# A minibinder for a Thermoprotei nucleotidyltransferase domain

The surface this binder covers has an exposed hydrophobic patch on one helix, with acidic residues along its rim. Next to it lie an arginine on a strand and a stretch rich in prolines and aromatic rings. The target is a nucleotidyltransferase domain-containing protein from Thermoprotei, and the binder is a helical miniprotein of 64 residues. All structures and binding effects here are computed, and none has been tested at the bench.

Target sequence: MPLEIEIRERFRFYQLSWDEKDIVINRLGVELSRRNEILLAVIYGSFLREYPFRDIDVAVYIRGGIDPLDYKFDLDEALTDKLGYKVDTRILNYAPPWYIEKVLSEGRVILERIPLLLEKLLLKSIDEDRFLSPSTQYNLD

Starting binder: NLFKKLLLKYVKKKSSKYFKDVEKLIEEIDDDKELLEEVKEKYKDEDESFVDILPDLYYQAENQ

In silico complex, binder last:
């Protein structure tokens, strides 16, 4: 009983119309805007597609001096509680360059406090990915 | 080291049922890159969120 229910709930998918998703995006934007330490927020992943989703993927870039993993735990819990959907946040400040590049090129900006911050971070991540970790994709050695 | 500390911290908070298994892997595997790949393989079909965050934890530990 508990295991079967737990497995079924872990694979639960949601299907929302675009109008319903717009409502969720607006609520997400309001909640994120209340946190002045968040300088950029980008929604990405399956939520932006026409297919069902399991959780809402949100990437954020925050002010320095904050423990990224502790902040993630707090933000995930707070947003999930407010929205009623599981929210999975990623703190871009310490994410790998290839992940930052993926998220910023594929995602939808919902908060940007500093003009051109997304573009600046995206360009930085492309340079760092090419410089720091090219071998994993090319098998050059 | 920092990667192993971050890994256990995440598991304790978000995936506590794996804590003992991950603790054992940490004891068995010294190299952080090897540990990362072993944890990814072990949990790839069980916890997508956990597997997805592993590169972030590893990258954070490498760049402090």
């Amino acid at each position: 009983m508990p295991l079967e229910i737990e497995i079924r709930e872990r694979f639960r998918f949601y299907q929302l119309s675009w109008d319903e998703k717009d409502i969720v995006i607006n609520r997400l934007g309001v909640e994120l805007s209340r946190r002045n330490e968040i300088l950029l927020a980008v929604i990405y992943g399956s939520f932006l597609r026409e297919y069902p989703f399991r959780d809402i993927d949100v990437a954020v870039y925050i002010r320095g001096g904050i423990d990224p993993l502790d902040y993630k735990f707090d933000l995930d819990e707070a947003l999930t509680d407010k929205l009623g959907y599981k929210v999975d946040t990623r703190i871009l400040n310490y994410a790998p360059p290839w992940y930052i590049e993926k998220v910023l090129s594929e995602g939808r900006v919902i908060l940007e406090r500093i003009p051109l911050l997304l573009e600046k971070l995206l360009l930085k991540s492309i340079d760092e990915d090419r410089f720091l970790s090219p071998s994993t994709q090319y098998n050059l050695d | 080291n920092l990667f192993k500390k971050l890994l256990l911290k995440y598991v304790k908070k978000k995936s506590s049922k794996y804590f003992k298994d991950v603790e054992k892997l940490i004891e068995e595997i010294d190299d952080d890159k090897e540990l990362l790949e072993e944890v990814k393989e072990k949990y790839k079909d069980e916890d997508e969120s956990f597997v997805d965050i592993l590169p972030d934890l590893y990258y954070q530990a490498e760049n402090q």

In the starting model, binder helix 1 lies across target L69 and F73, while helix 4 runs past target R90 and the stretch from Y94 to P97. Every change is in the binder. Each mutant is built on and compared with the reference, meaning the best design so far.

1. D52P/Y59L alters two residues in helix 4. D52 makes a backbone hydrogen bond to target R90, and Y59 lies against target Y94, A95, P96 and P97. In the prediction, this mutant looks like a far worse binder than the reference, and it has no reliable bound pose. Proline may distort the helix, and leucine may cover less than the ring does, but the effects cannot be separated.

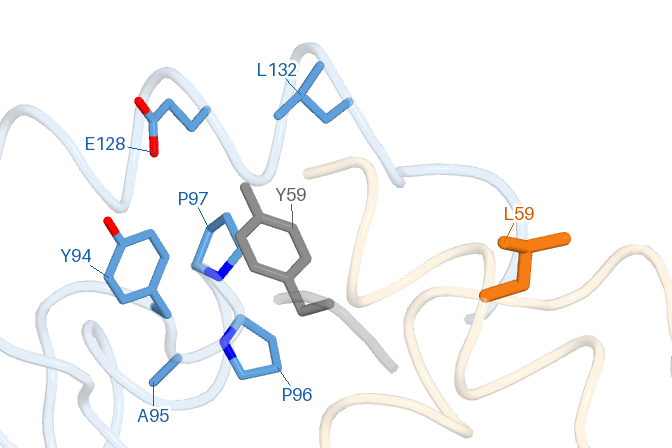
Y59L overlaid on the reference pose near target Y94 to P97, with the old side chain gray, the new one orange and target residues blue. Only one of the repeated predictions is pictured each time, with dashes for its possible hydrogen bonds; some don't hold up in repeat predictions, and the text doesn't count them.

2. L36F/E37N changes two helix 3 residues that have no steady contact with the target. Here predicted binding improves, and the mutant becomes the reference. F36 now rests against target L140, while N37 just grazes target N139. The larger ring plausibly reaches a surface that leucine misses, though either change could contribute.

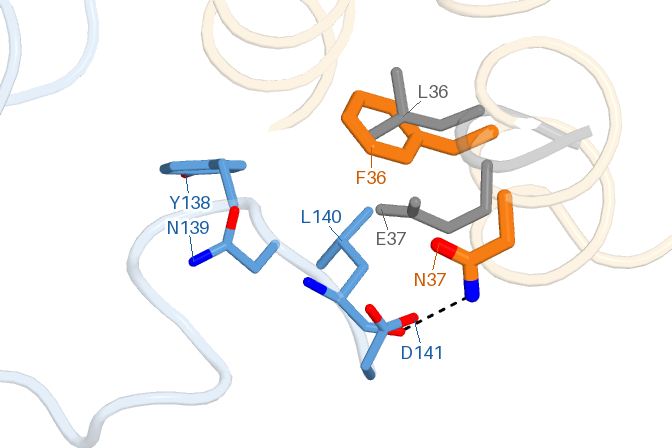
L36F/E37N beside target Y138, N139, L140 and D141.

3. F36K/N37E puts lysine in place of the ring on target L140 and restores glutamate near target N139. The pair is predicted to hurt binding badly, and no convincing complex emerges. This mutant differs from the starting binder only at position 36, so I suspect that a charge is poorly tolerated there.

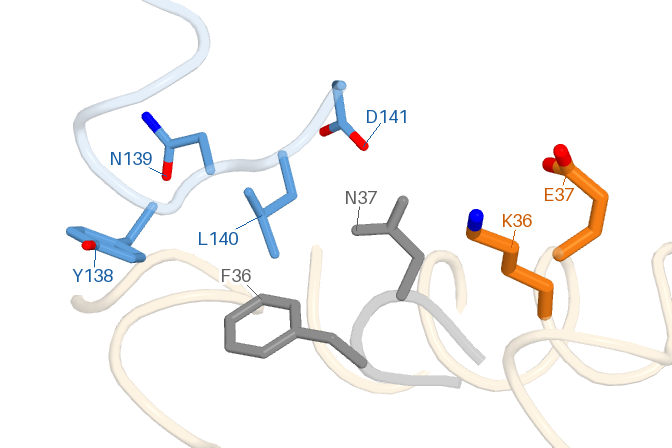
F36K/N37E overlaid on the reference pose near target N139 and L140.

4. K9L/D52Y replaces a lysine that lies across target L69 and F73 and pairs with target D70, along with the aspartate bonded to target R90. If I had to sum up the prediction, it would be much worse. The binder cannot be placed with confidence. Leucine cannot form the salt bridge, which may matter, as may the bulk of tyrosine at 52.

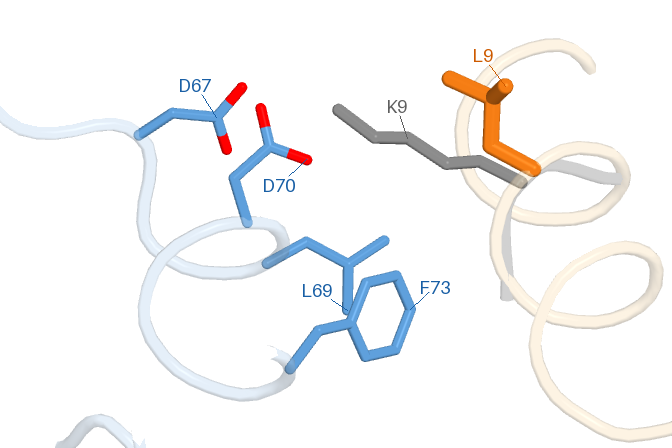
K9L overlaid on the reference pose near target D67, L69, D70 and F73.

5. P55G removes a helix 4 proline that sits against target P96, W98 and Y138. The modelled mutant looks like a far weaker binder than the reference, with no dependable pose. Glycine offers no side chain to those rings and loosens the backbone, so the cost probably involves packing, local shape or both.

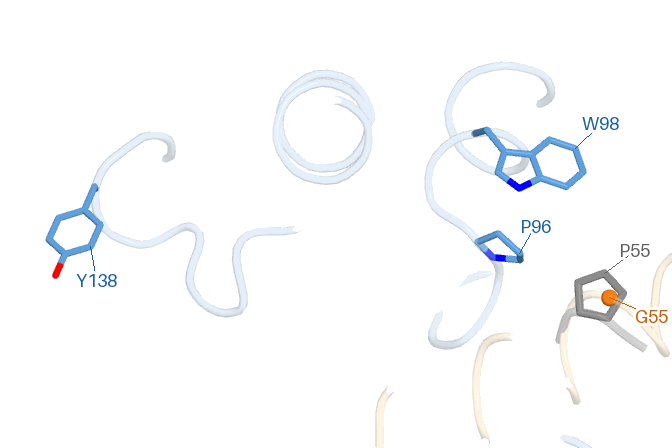
P55G beside target P96, W98 and Y138.

6. D56N/Y59S changes the aspartate that pairs with target R90 and touches target A95, plus the tyrosine covering target Y94 to P97. Computed binding suffers severely, and the binder's placement becomes uncertain. Serine seems too small to stand in for the ring, although asparagine at 56 may share the blame.

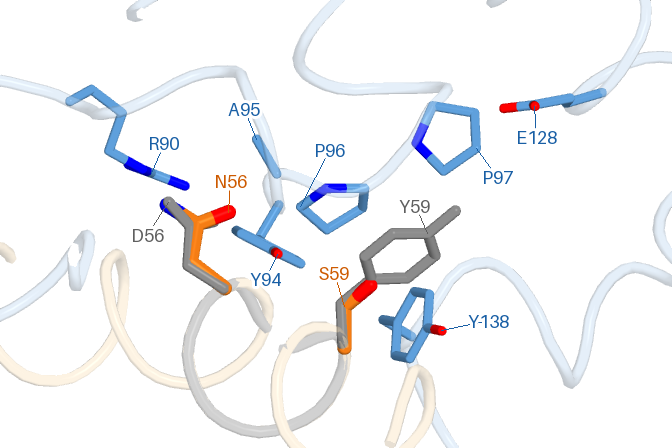
D56N/Y59S overlaid on the reference pose near target R90 and Y94 to P97.

7. K9R/N37E exchanges the lysine on target L69, D70 and F73, and the asparagine that brushes target N139. Together the changes are expected to hurt binding. R9 forms salt bridges with both target D67 and D70 and still touches L69, but it leaves F73, and E37 has no steady partner. The extra salt bridge may not repay the lost packing, or glutamate may simply suit position 37 less well.

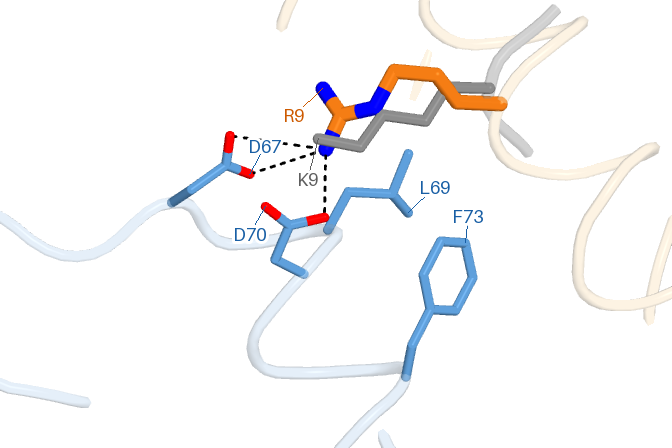
K9R beside target D67, L69, D70 and F73.

8. Q60M replaces a helix 4 glutamine that rests on target P68 and Y94. In a word, the prediction is neutral, and the reference keeps Q60. Methionine touches the same two residues, and binder Q64 picks up a contact with target P68. Side chains of similar length apparently serve about equally well in this setting.

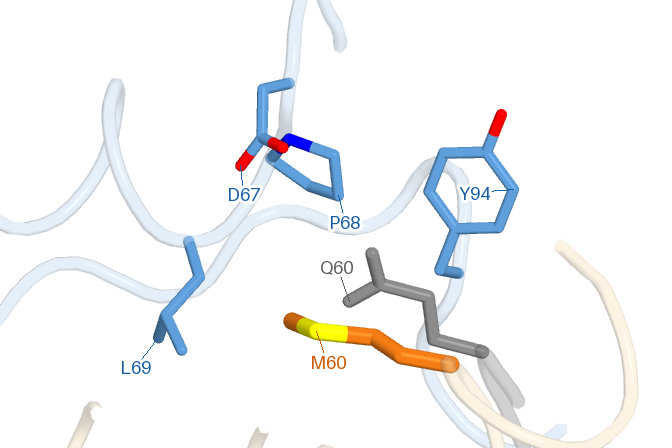
Q60M beside target D67, P68, L69 and Y94.

9. E62K reverses the charge of a helix 4 residue with no steady target contact. The mutant looks like a worse binder than the reference in the model. K62 finds no partner on the target either, so the contacts do not explain the result.

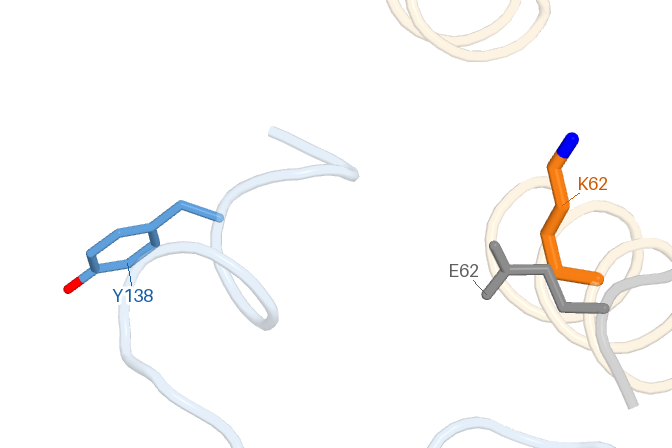
E62K with target Y138.

10. F36N/N63E replaces the ring on target L140 and a helix 4 asparagine that only skims target Y94. On this pair, predicted binding suffers heavily, and there is no trustworthy pose to inspect. A polar residue at 36 probably gives up useful hydrophobic packing, but the new charge at 63 could also be costly.

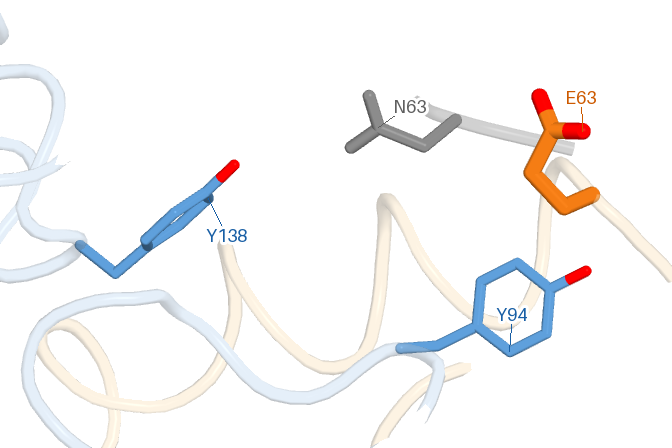
N63E overlaid on the reference pose near target Y94 and Y138.

11. I53N/D56S changes two neighbours of target R90. I53 leans on it and on target K72, while D56 pairs with its charge and touches target A95. The changes hurt modelled binding. N53 makes only glancing contact with target K72, D88 and R90, and S56 hydrogen bonds to R90 but no longer reaches A95. Thinner packing around the arginine is a likely cause.

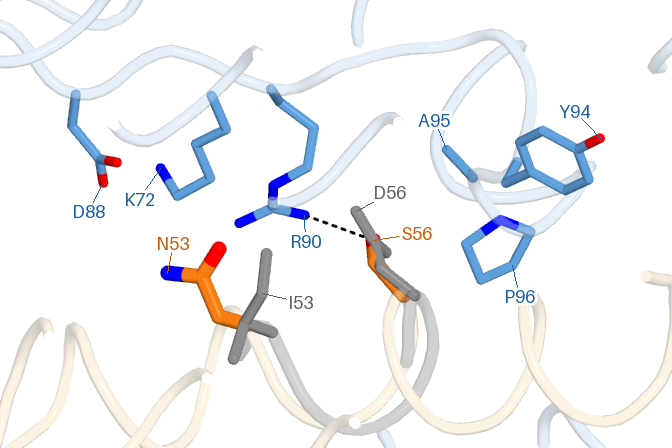
I53N/D56S beside target K72, D88, R90 and A95.

12. I53F puts an aromatic ring in place of the isoleucine against target K72 and R90. My one-word summary of the prediction is better, and F53 joins F36 and N37 in the reference. The ring keeps both contacts and also reaches target L69, while binder N63 settles onto target Y94. Phenylalanine probably fills more of the space between the leucine and the long stems of the two basic side chains.

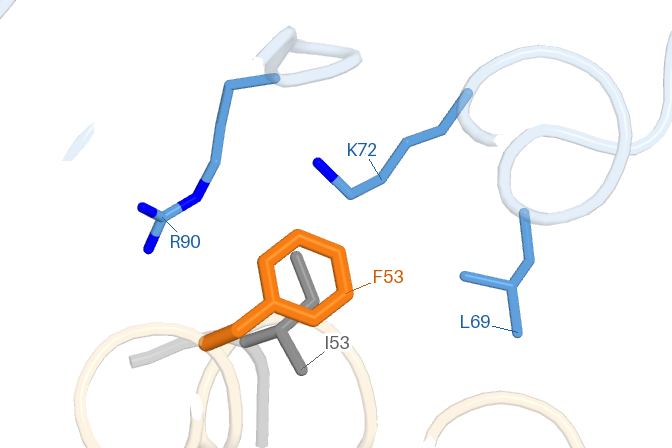
I53F beside target L69, K72 and R90.

13. L6I/D56E alters a helix 1 leucine touching target L69 and the aspartate on target R90 and A95. By computation, this looks like a far poorer binder than the reference. I6 scarcely reaches target L69, E56 keeps the salt bridge and the A95 contact, and binder D52 loses its backbone hydrogen bond to target R90. Both changes preserve chemical class, so I suspect a poorer fit at one or both sites.

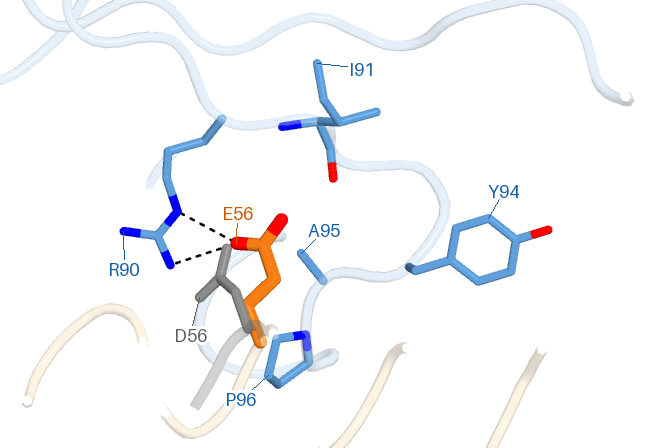
D56E beside target R90, Y94, A95 and P96.

14. F53Q swaps the ring on target L69, K72 and R90 for an amide. With this change, expected binding suffers. Q53 retains only target K72, and binder N63 comes off target Y94. Elsewhere, binder N37 meets target L140 and binder K40 hydrogen bonds to target N139, but these gains apparently cannot replace the hydrophobic packing at 53.

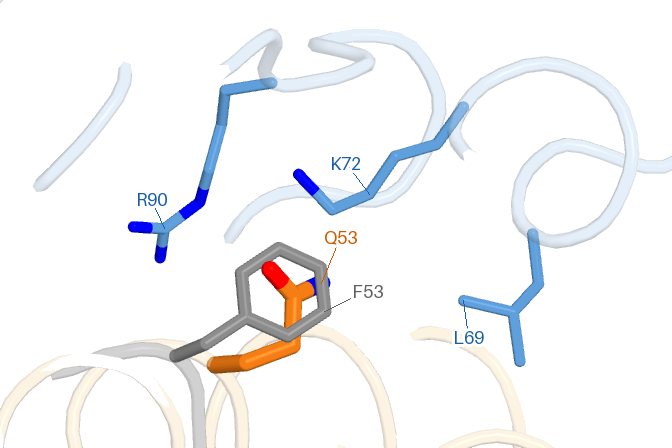
F53Q beside target L69, K72 and R90.

15. F53T/P55E replaces the same ring together with the proline, which in this reference rests on target W98. The pair is predicted to hurt binding greatly. The binder shifts, T53 touches only target K72, and E55 has no stable contact. Binder Q60 and N63 also lose their packing against target P68 and Y94, respectively. Removing two nonpolar supports probably unseats helix 4.

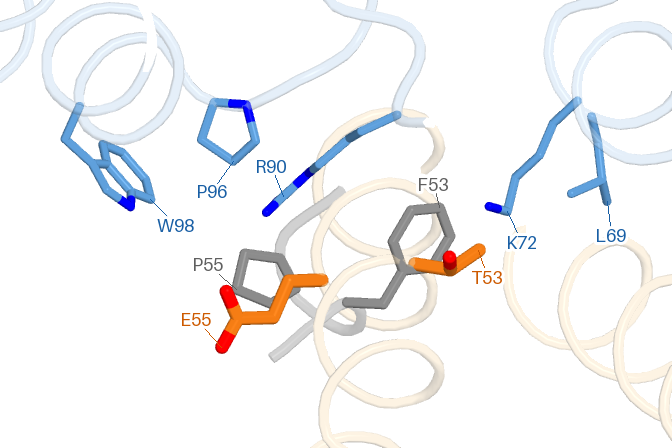
F53T/P55E beside target L69, K72, R90, P96 and W98.

16. F36V/Y58I turns two aromatic residues, both touching target L140, into branched aliphatic ones. Put in a word, the computed result is worse. V36 hardly reaches target L140, and I58 lies against target Y138 instead. Both are hydrophobic, which suggests that reach and shape also count at this edge of the interface.

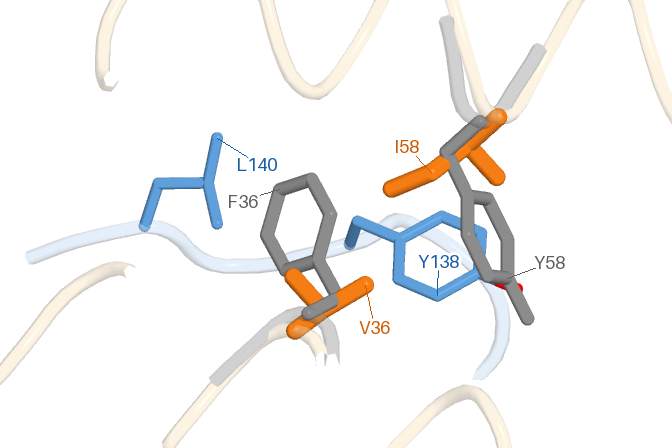
F36V/Y58I beside target Y138 and L140.

17. K13R/D56H changes a helix 1 lysine lying on target F73 and the aspartate on target R90 and A95. The pair helps predicted binding, and both changes enter the reference. R13 keeps target F73 and adds a salt bridge to E77, while H56 hydrogen bonds to target R90 and nestles against R90, P96 and Y99. Binder Q60 and Q64 gain hydrogen bonds to the target's L69 backbone and D67, respectively, though Q60 leaves target Y94 and binder D52 loses its backbone bond to target R90. The gain could come from the new charge pair, the broader packing of histidine or both.

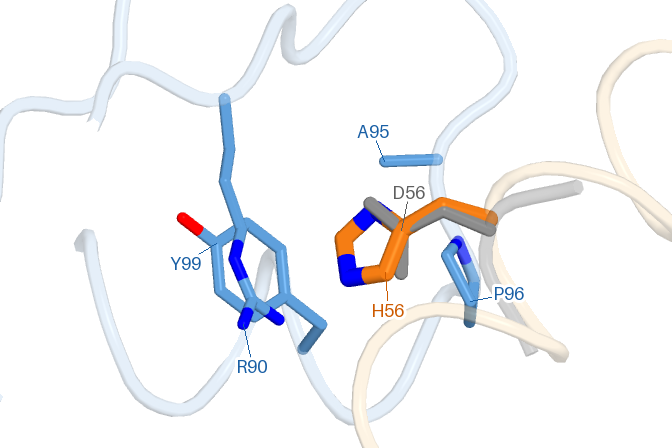
D56H beside target R90, A95, P96 and Y99.

18. K9D/F36I replaces the lysine on target L69, D70 and F73, and the ring on target L140. The model makes this look like a much worse binder than the reference. I36 still touches target L140, but D9 puts a negative charge close to target D70. Binder R13 switches from target E77 to D70, binder K14 loses target D76 and sits near the like charge of target K86, and binder L6 leaves target L69. Repulsion at 9 plausibly disturbs the whole face of helix 1, though I36 may contribute.

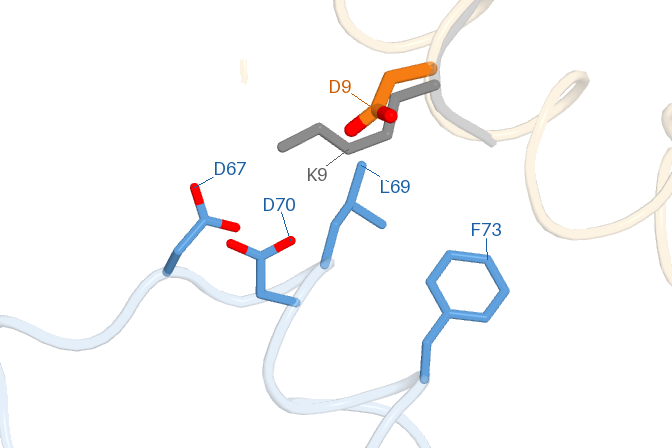
K9D beside target D67, L69, D70 and F73.

19. K9M/Y59N changes that same lysine and the tyrosine that now spans target A95, P96, P97, W98 and L132. I would sum up the prediction as far worse, and it yields no credible bound arrangement. Methionine lacks the charge and asparagine lacks the broad ring, and either loss could be responsible.

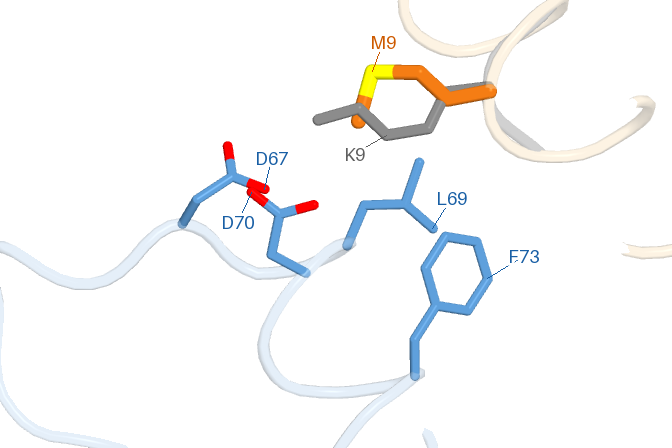
K9M overlaid on the reference pose near target D67, L69, D70 and F73.

The best design is mutant 17, which carries K13R/L36F/E37N/I53F/D56H relative to the start. It is predicted to be a far better binder than the starting design, and its interface is modelled with confidence.

Final binder: NLFKKLLLKYVKRKSSKYFKDVEKLIEEIDDDKELFNEVKEKYKDEDESFVDFLPHLYYQAENQ

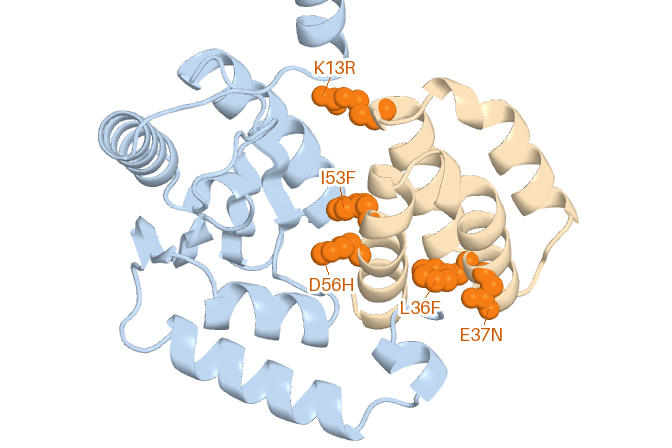
The final complex, with the target pale blue, the binder pale orange and the side chains that differ from the start as orange spheres.

The predictions favor a binder that covers target L69 and F73 while answering the acidic rim around them. Binder L6, Y10, F53 and L57 supply the hydrophobic cover. Binder K9, R13 and K14 lie against target F73 and pair with target D70, E77 and D76, respectively, so long basic side chains suit this face. The clearest single gain is phenylalanine at 53, which does better than isoleucine or glutamine.

Around target R90 and the proline-rich stretch, the models favor rings on the binder: proline at 55, tyrosine at 59 and, in company with R13, a histidine at 56 that both packs and hydrogen bonds. Binder D52 provides the salt bridge to target R90 in the final model. At the edges, binder F36, introduced with N37, covers target L140, while binder Q60, N63 and Q64 meet the surface around target D67 and Y94.

The predictions argue against an acid at binder position 9, small or polar residues at 36, 53 and 59, glycine at 55 and lysine at 62. The evidence at 9, 36, 56 and 59 comes entirely from paired changes, so those preferences are less certain than the ones at 53 and 55.